Let's begin with a tryptophan. It sits in a glycine-rich loop of our target, a TIGR01244 family protein from Rhizobiaceae, and its broad ring offers a binder plenty of surface to lean on. Our binder is an antibody Fv, with a heavy chain (HC) and a light chain (LC).

Here is the target: MQVRDITPNFHVTGQLRPADISKAAEAGYCAVICMRPDGEGWGQPKFSEIEAAGKASNIAVHYIPVGGPAVPMEQARKLRALLNETEGPVLAFCASGQRCAGLYQMAQQFGG

And here is the starting antibody: VH: EVQLQQSGPGLVKPSQTLSLTCAISGDSVTNYRAFWNWIRQSPSRGLEWLGRTLYALIWENDYAVSVKSRITINPDTSKNQFSLQLNSVTPEDTAVYYCARFLWISPRDTDPKDVAVWGQGTMVTVSS VL: QAVVTQPASVSGSPGQSITISCTGTSSDVRIDDYVSWYQQHPGKAPKLIIYEVSKRPSGISYRFSGSKSGNTASLTISGLQAEDEANYYCSSGAGGQSFGGGTKVTVL

Numbering runs sequentially along each chain and follows no antibody scheme. Every structure you will meet is a prediction, and every effect on binding is computed from those models, not measured.

Our tryptophan is target W42, in the loop running from P37. Nearby are a second target loop, V66 to A70, and a helical surface bearing Q98, R99, G102, L103 and M106. At the start, the LC gathers around W42, CDR-H2 reaches from target E40 to the helix, and CDR-H3 spans the two loops. We compare each mutant with the working design, meaning the best one so far.

## Mutant 1: HC position 54

We start with HC L54F in CDR-H2, where the leucine rests against target E40. Predicted affinity rises.

The phenylalanine lies against the same glutamate, while HC A56 loses touch with target V66. No new partner appears, so we can only infer that a flat ring covers the glutamate's methylene groups better. L54F enters the working design.

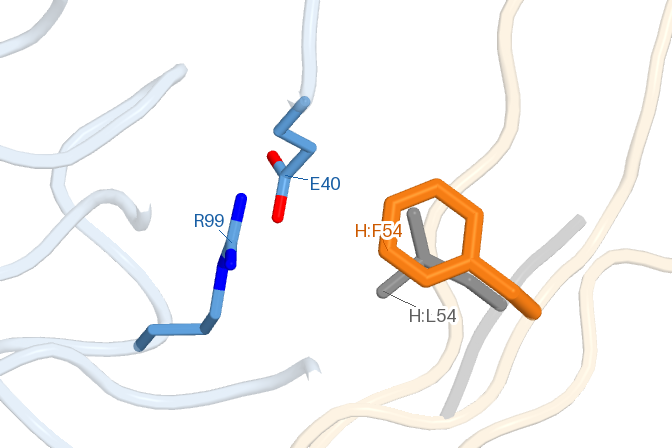
HC L54F is shown with target E40 and R99; in these close-ups the old side chain is gray, the new one orange and the target blue. The close-ups each come from a single predicted structure, whose polar contacts are dashed; some don't hold up in repeat predictions, and the text doesn't count them.

## Mutant 2: Around the tryptophan

Now take LC V29L and R30P in CDR-L1, with LC G93L in CDR-L3. The valine sits against target W42, the arginine grazes it, and the glycine brushes both W42 and G39. The calculation disfavors this trio.

L29 still reaches W42, but P30 and L93 find no lasting partner. LC A94 loses its backbone hydrogen bond to target G39, and LC V4 and S98 leave W42. Adding a proline and removing a glycine may distort these loops, though we cannot single out either. We keep none of them.

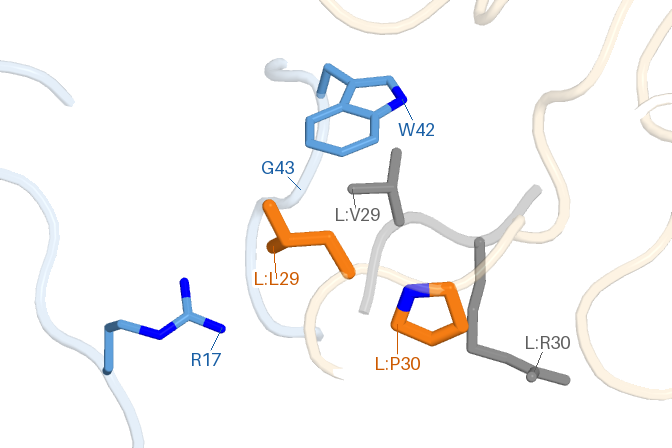
LC V29L and R30P are shown with target R17, W42 and G43.

## Mutant 3: Helix face and light chain

Here HC L57P comes with LC I31V and S92T. The CDR-H2 leucine nestles among target V66, G102, L103 and M106. LC I31 has no regular partner, and LC S92 touches target W42. Predicted affinity falls sharply.

The model cannot place the antibody with confidence, so we have no new contacts to read. I suspect the proline, which shortens a well-connected side chain and constrains its backbone, but three things change at once. The working design stands.

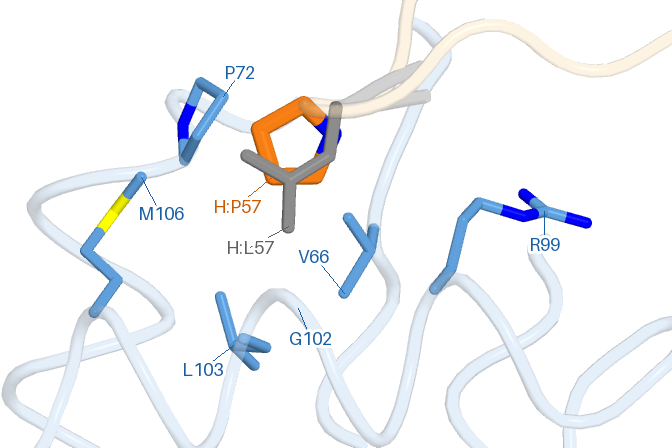
HC L57P is shown with target V66, P72, R99, G102, L103 and M106.

## Mutant 4: Across both loops

Next come HC Y32S in CDR-H1, HC W104H in CDR-H3 and LC Q97W in CDR-L3. The tyrosine touches target P69, the tryptophan spreads over target P37, D38, E40, G68 and P69, and the glutamine hydrogen-bonds to target E40's backbone. This combination is favored by the calculation.

S32 makes two hydrogen bonds to target G68's backbone, H104 keeps to G68 and P69, and W97 settles on G41 and W42. LC Y34 and A94 also gain packing against target D38 and G39, respectively. Glycine leaves backbone accessible, which plausibly suits a small polar partner, while the new ring covers nonpolar surface. All three go forward and share the credit.

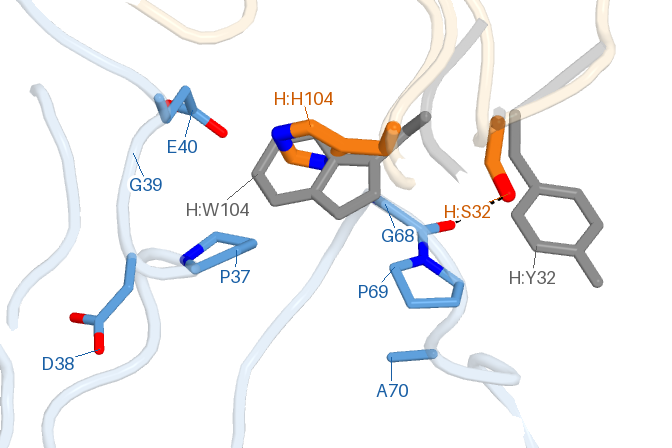
HC W104H and Y32S are shown with target P37, D38, G39, E40, G68, P69 and A70.

## Mutant 5: An arginine and a serine

Consider HC R52Y with LC S98M. The CDR-H2 arginine hydrogen-bonds to target E40's backbone, and the CDR-L3 serine touches target W42. Here predicted affinity falls.

Tyrosine preserves the hydrogen bond, but methionine makes no sustained contact, and HC L57 trades target G102 for P72. Losing a positive charge beside a glutamate could matter, as could losing the W42 contact. Both substitutions are dropped.

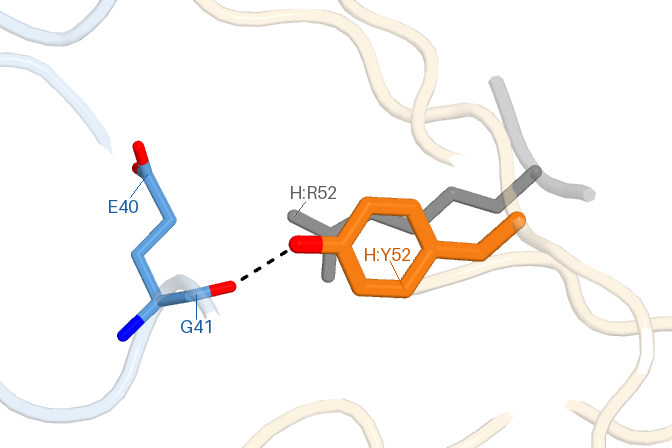
HC R52Y is shown with target E40 and G41.

## Mutant 6: Two leucines

We now pair HC F35L with LC S98L. The phenylalanine, in CDR-H1, presses on target E40, and the serine again starts against W42. The calculation strongly disfavors the pair.

L98 keeps the W42 contact, but L35 no longer holds E40, and HC S32 loses one hydrogen bond to target G68. The missing ring is a plausible cause, though a bulkier residue at 98 may also contribute. We keep neither.

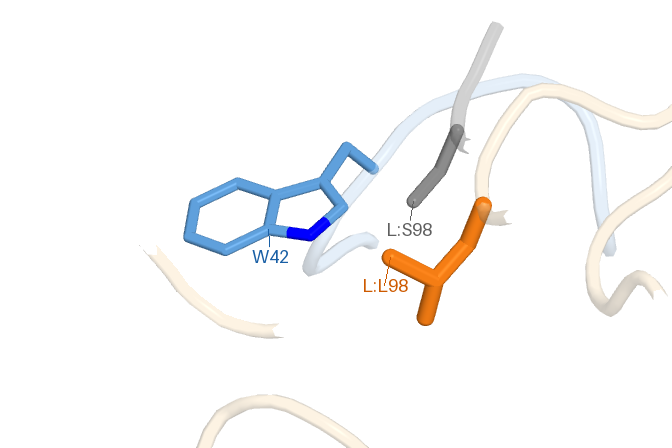
LC S98L is shown with target W42.

## Mutant 7: HC position 35

What about HC F35W alone, enlarging the ring that touches target E40? Predicted affinity is essentially unchanged.

The tryptophan still meets E40. HC H104 picks up target P37 and a hydrogen bond to D38's backbone, while LC Y34 loses D38 and LC A94 loses its bond to G39. Those shifts may cancel. Either aromatic seems acceptable, and phenylalanine stays.

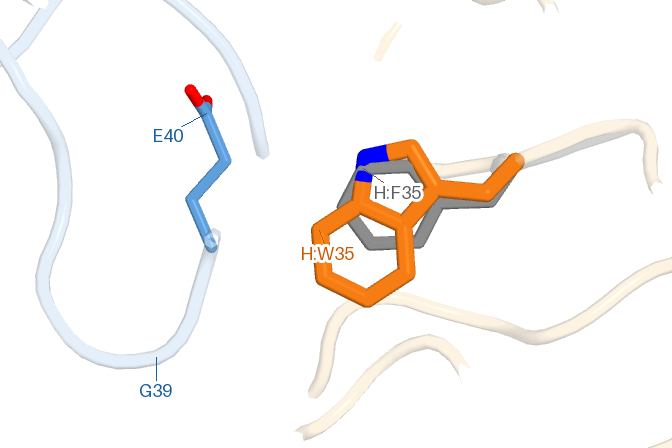
HC F35W is shown with target G39 and E40.

## Mutant 8: Three polar side chains

This mutant combines HC L57T, HC S106R and LC V29S. The leucine contacts target V66, G102 and L103; the CDR-H3 serine touches target P69; the valine touches target W42. Predicted affinity drops steeply.

No reliable binding arrangement emerges. Each substitution brings a polar or charged group to largely nonpolar surface, where shedding water would be poorly repaid. That is a likely explanation, but it does not apportion blame, and we discard all three.

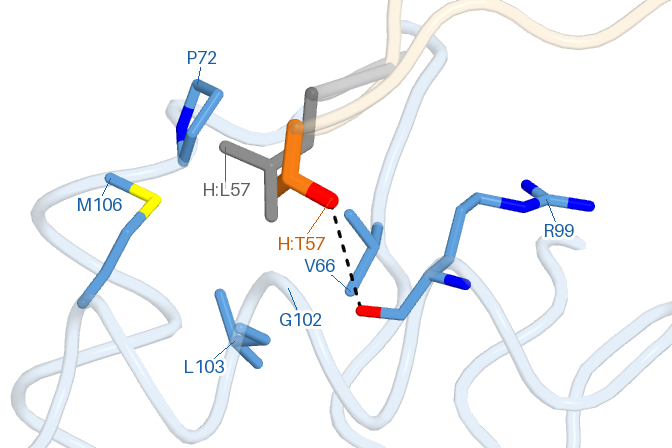
HC L57T is shown with target V66, P72, R99, G102, L103 and M106.

## Mutant 9: HC position 57

HC L57V changes only that leucine against target V66, G102 and L103. It is disfavored by the calculation.

Valine keeps V66 and G102 and adds P72 and M106, but loses L103. Elsewhere, LC W97 gains a hydrogen bond to target G39, while HC S32 loses one to G68, and the packing of HC F35 on E40 and LC A94 on G39 disappears. Being hydrophobic is apparently not enough. Leucine's reach may seat the whole antibody, which would also fit the proline and threonine mutants. Leucine remains.

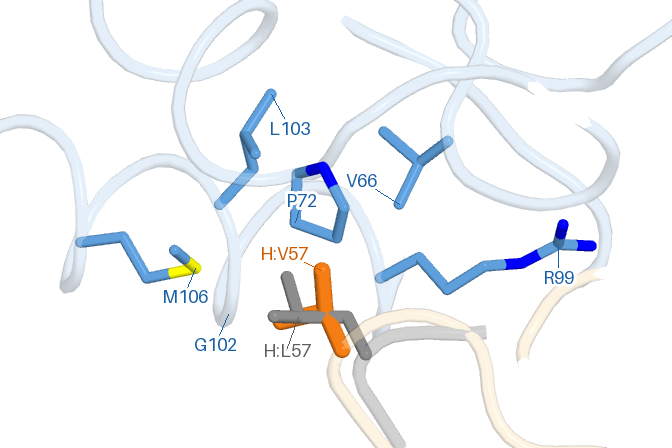
HC L57V is shown with target V66, P72, R99, G102, L103 and M106.

## Mutant 10: LC position 31

Let's try LC I31V by itself. This CDR-L1 isoleucine now only skims target W42. The calculation is about indifferent to the change.

Valine has no persistent contact, and HC H104 gains a hydrogen bond to target D38's backbone. The position seems peripheral, which suggests that I31V contributed little to the result for mutant 3. We retain isoleucine.

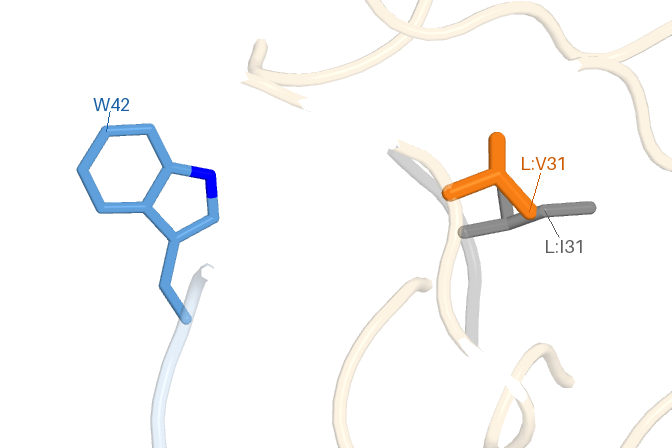
LC I31V is shown with target W42.

## Mutant 11: The two CDR3 loops

Now we combine HC S106M and LC A94P. The serine touches target P69, while the alanine lies against target G39 and shares a backbone hydrogen bond with it. Predicted affinity goes up.

Methionine stays on P69, a natural nonpolar pairing. Proline gives up the hydrogen bond but lies along target G39, E40 and G41. HC H104 gains target P37, G39 and the bond to D38's backbone, although LC V29, Y34 and W97 each shed a contact. A closer fit to both loops probably outweighs those losses. The two join the working design together, their separate effects unknown.

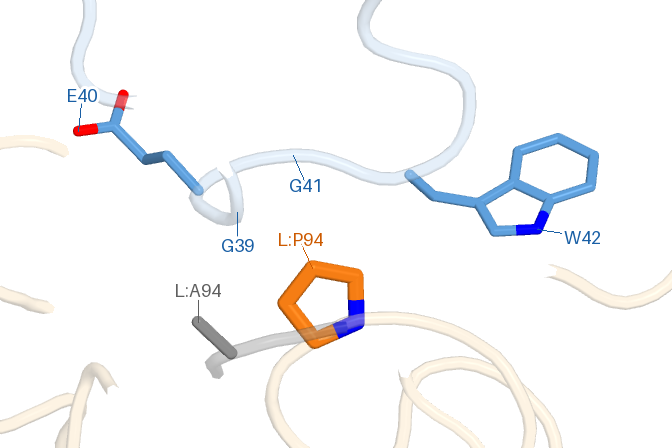
LC A94P is shown with target G39, E40, G41 and W42.

## Mutant 12: Two aromatic positions

HC F35L returns, this time with LC Y34I in CDR-L1. The phenylalanine packs against target E40; the tyrosine covers target G39 and hydrogen-bonds to its backbone. The calculation disfavors this mutant by a wide margin.

Neither replacement keeps a stable contact. HC H104 loses G39 and E40, and LC P94 loses E40, though LC W97 regains G41. Both mutants carrying F35L fare badly, which suggests that a ring is needed there, although neither isolates it. Both aromatics stay.

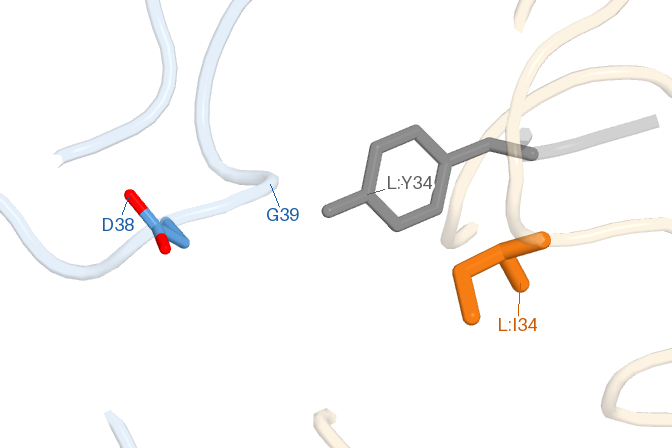
LC Y34I is shown with target D38 and G39.

## Mutant 13: Around the glutamate

Take HC R52N, HC H104T and LC P94Y. The arginine bonds to target E40's backbone. The histidine touches target P37, G39 and E40 and bonds to D38's backbone, and the proline lines G39 through G41. We see a large fall in predicted affinity.

The antibody shifts on the target. N52 has no steady partner, T104 touches only G68, and Y94 keeps just G39, with a backbone hydrogen bond. All three lose E40, so the grip on this loop probably loosens from several sides. None is adopted.

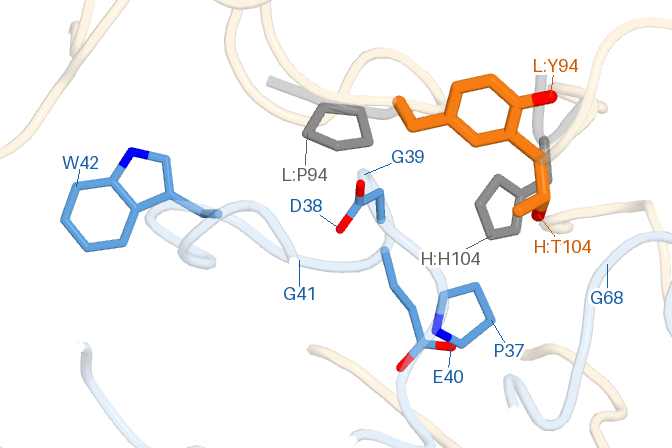
LC P94Y and HC H104T are shown with target P37, D38, G39, E40, G41, W42 and G68.

## Mutant 14: HC position 56

HC A56D puts an acid in CDR-H2, where the alanine sits against target R99. This substitution is heavily disfavored by the calculation.

You might expect a salt bridge, but the model finds no convincing placement, so contacts cannot tell us why. Perhaps the space is too tight for a carboxylate, and HC E60 already pairs with that arginine. Alanine stays.

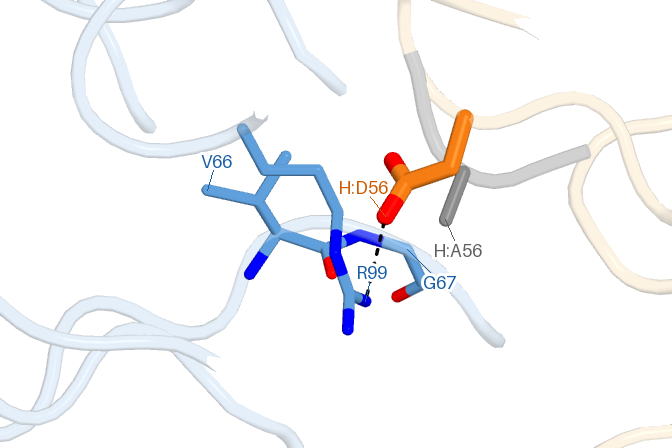
HC A56D is shown with target V66, G67 and R99.

## What this target wants

Our best design is mutant 11, carrying HC Y32S, L54F, W104H and S106M with LC A94P and Q97W. Its predicted affinity is far above the starting antibody's, and its interface is modelled with confidence.

Here is its sequence: VH: EVQLQQSGPGLVKPSQTLSLTCAISGDSVTNSRAFWNWIRQSPSRGLEWLGRTFYALIWENDYAVSVKSRITINPDTSKNQFSLQLNSVTPEDTAVYYCARFLHIMPRDTDPKDVAVWGQGTMVTVSS VL: QAVVTQPASVSGSPGQSITISCTGTSSDVRIDDYVSWYQQHPGKAPKLIIYEVSKRPSGISYRFSGSKSGNTASLTISGLQAEDEANYYCSSGPGGWSFGGGTKVTVL

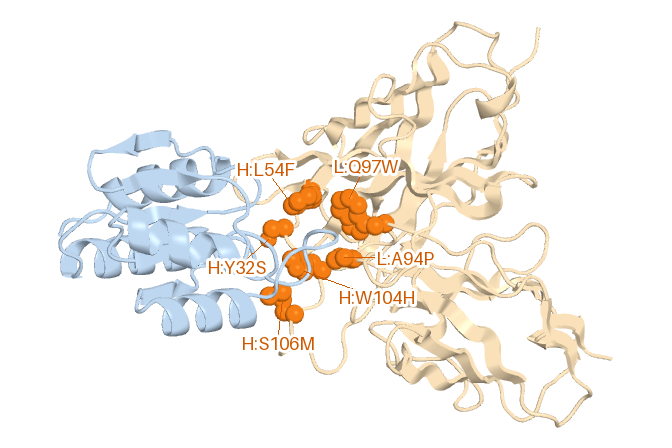
The final complex is shown with the target in pale blue, the antibody in pale orange and side chains that differ from the start as orange spheres.

The predictions favor a close wrap around the target's P37 to W42 loop. That means aromatics at HC 35 and 54 against E40, backbone hydrogen bonds from HC R52, HC H104 and LC Y34, proline at LC 94, and tryptophan at LC 97 against W42. On the second loop, they favor a small polar HC S32 at G68 and a nonpolar HC M106 at P69. Several of these preferences rest on grouped substitutions.

At the helix, they favor leucine at HC 57 and a small, uncharged HC A56. HC I58 packs alongside, and salt bridges join HC E60 to target R99 and LC D33 to target K46, though no mutant tests these three.

The calculations argue against shortening HC L57, putting an acid at HC 56, or stripping the rings and hydrogen bonds that surround target G39 and E40.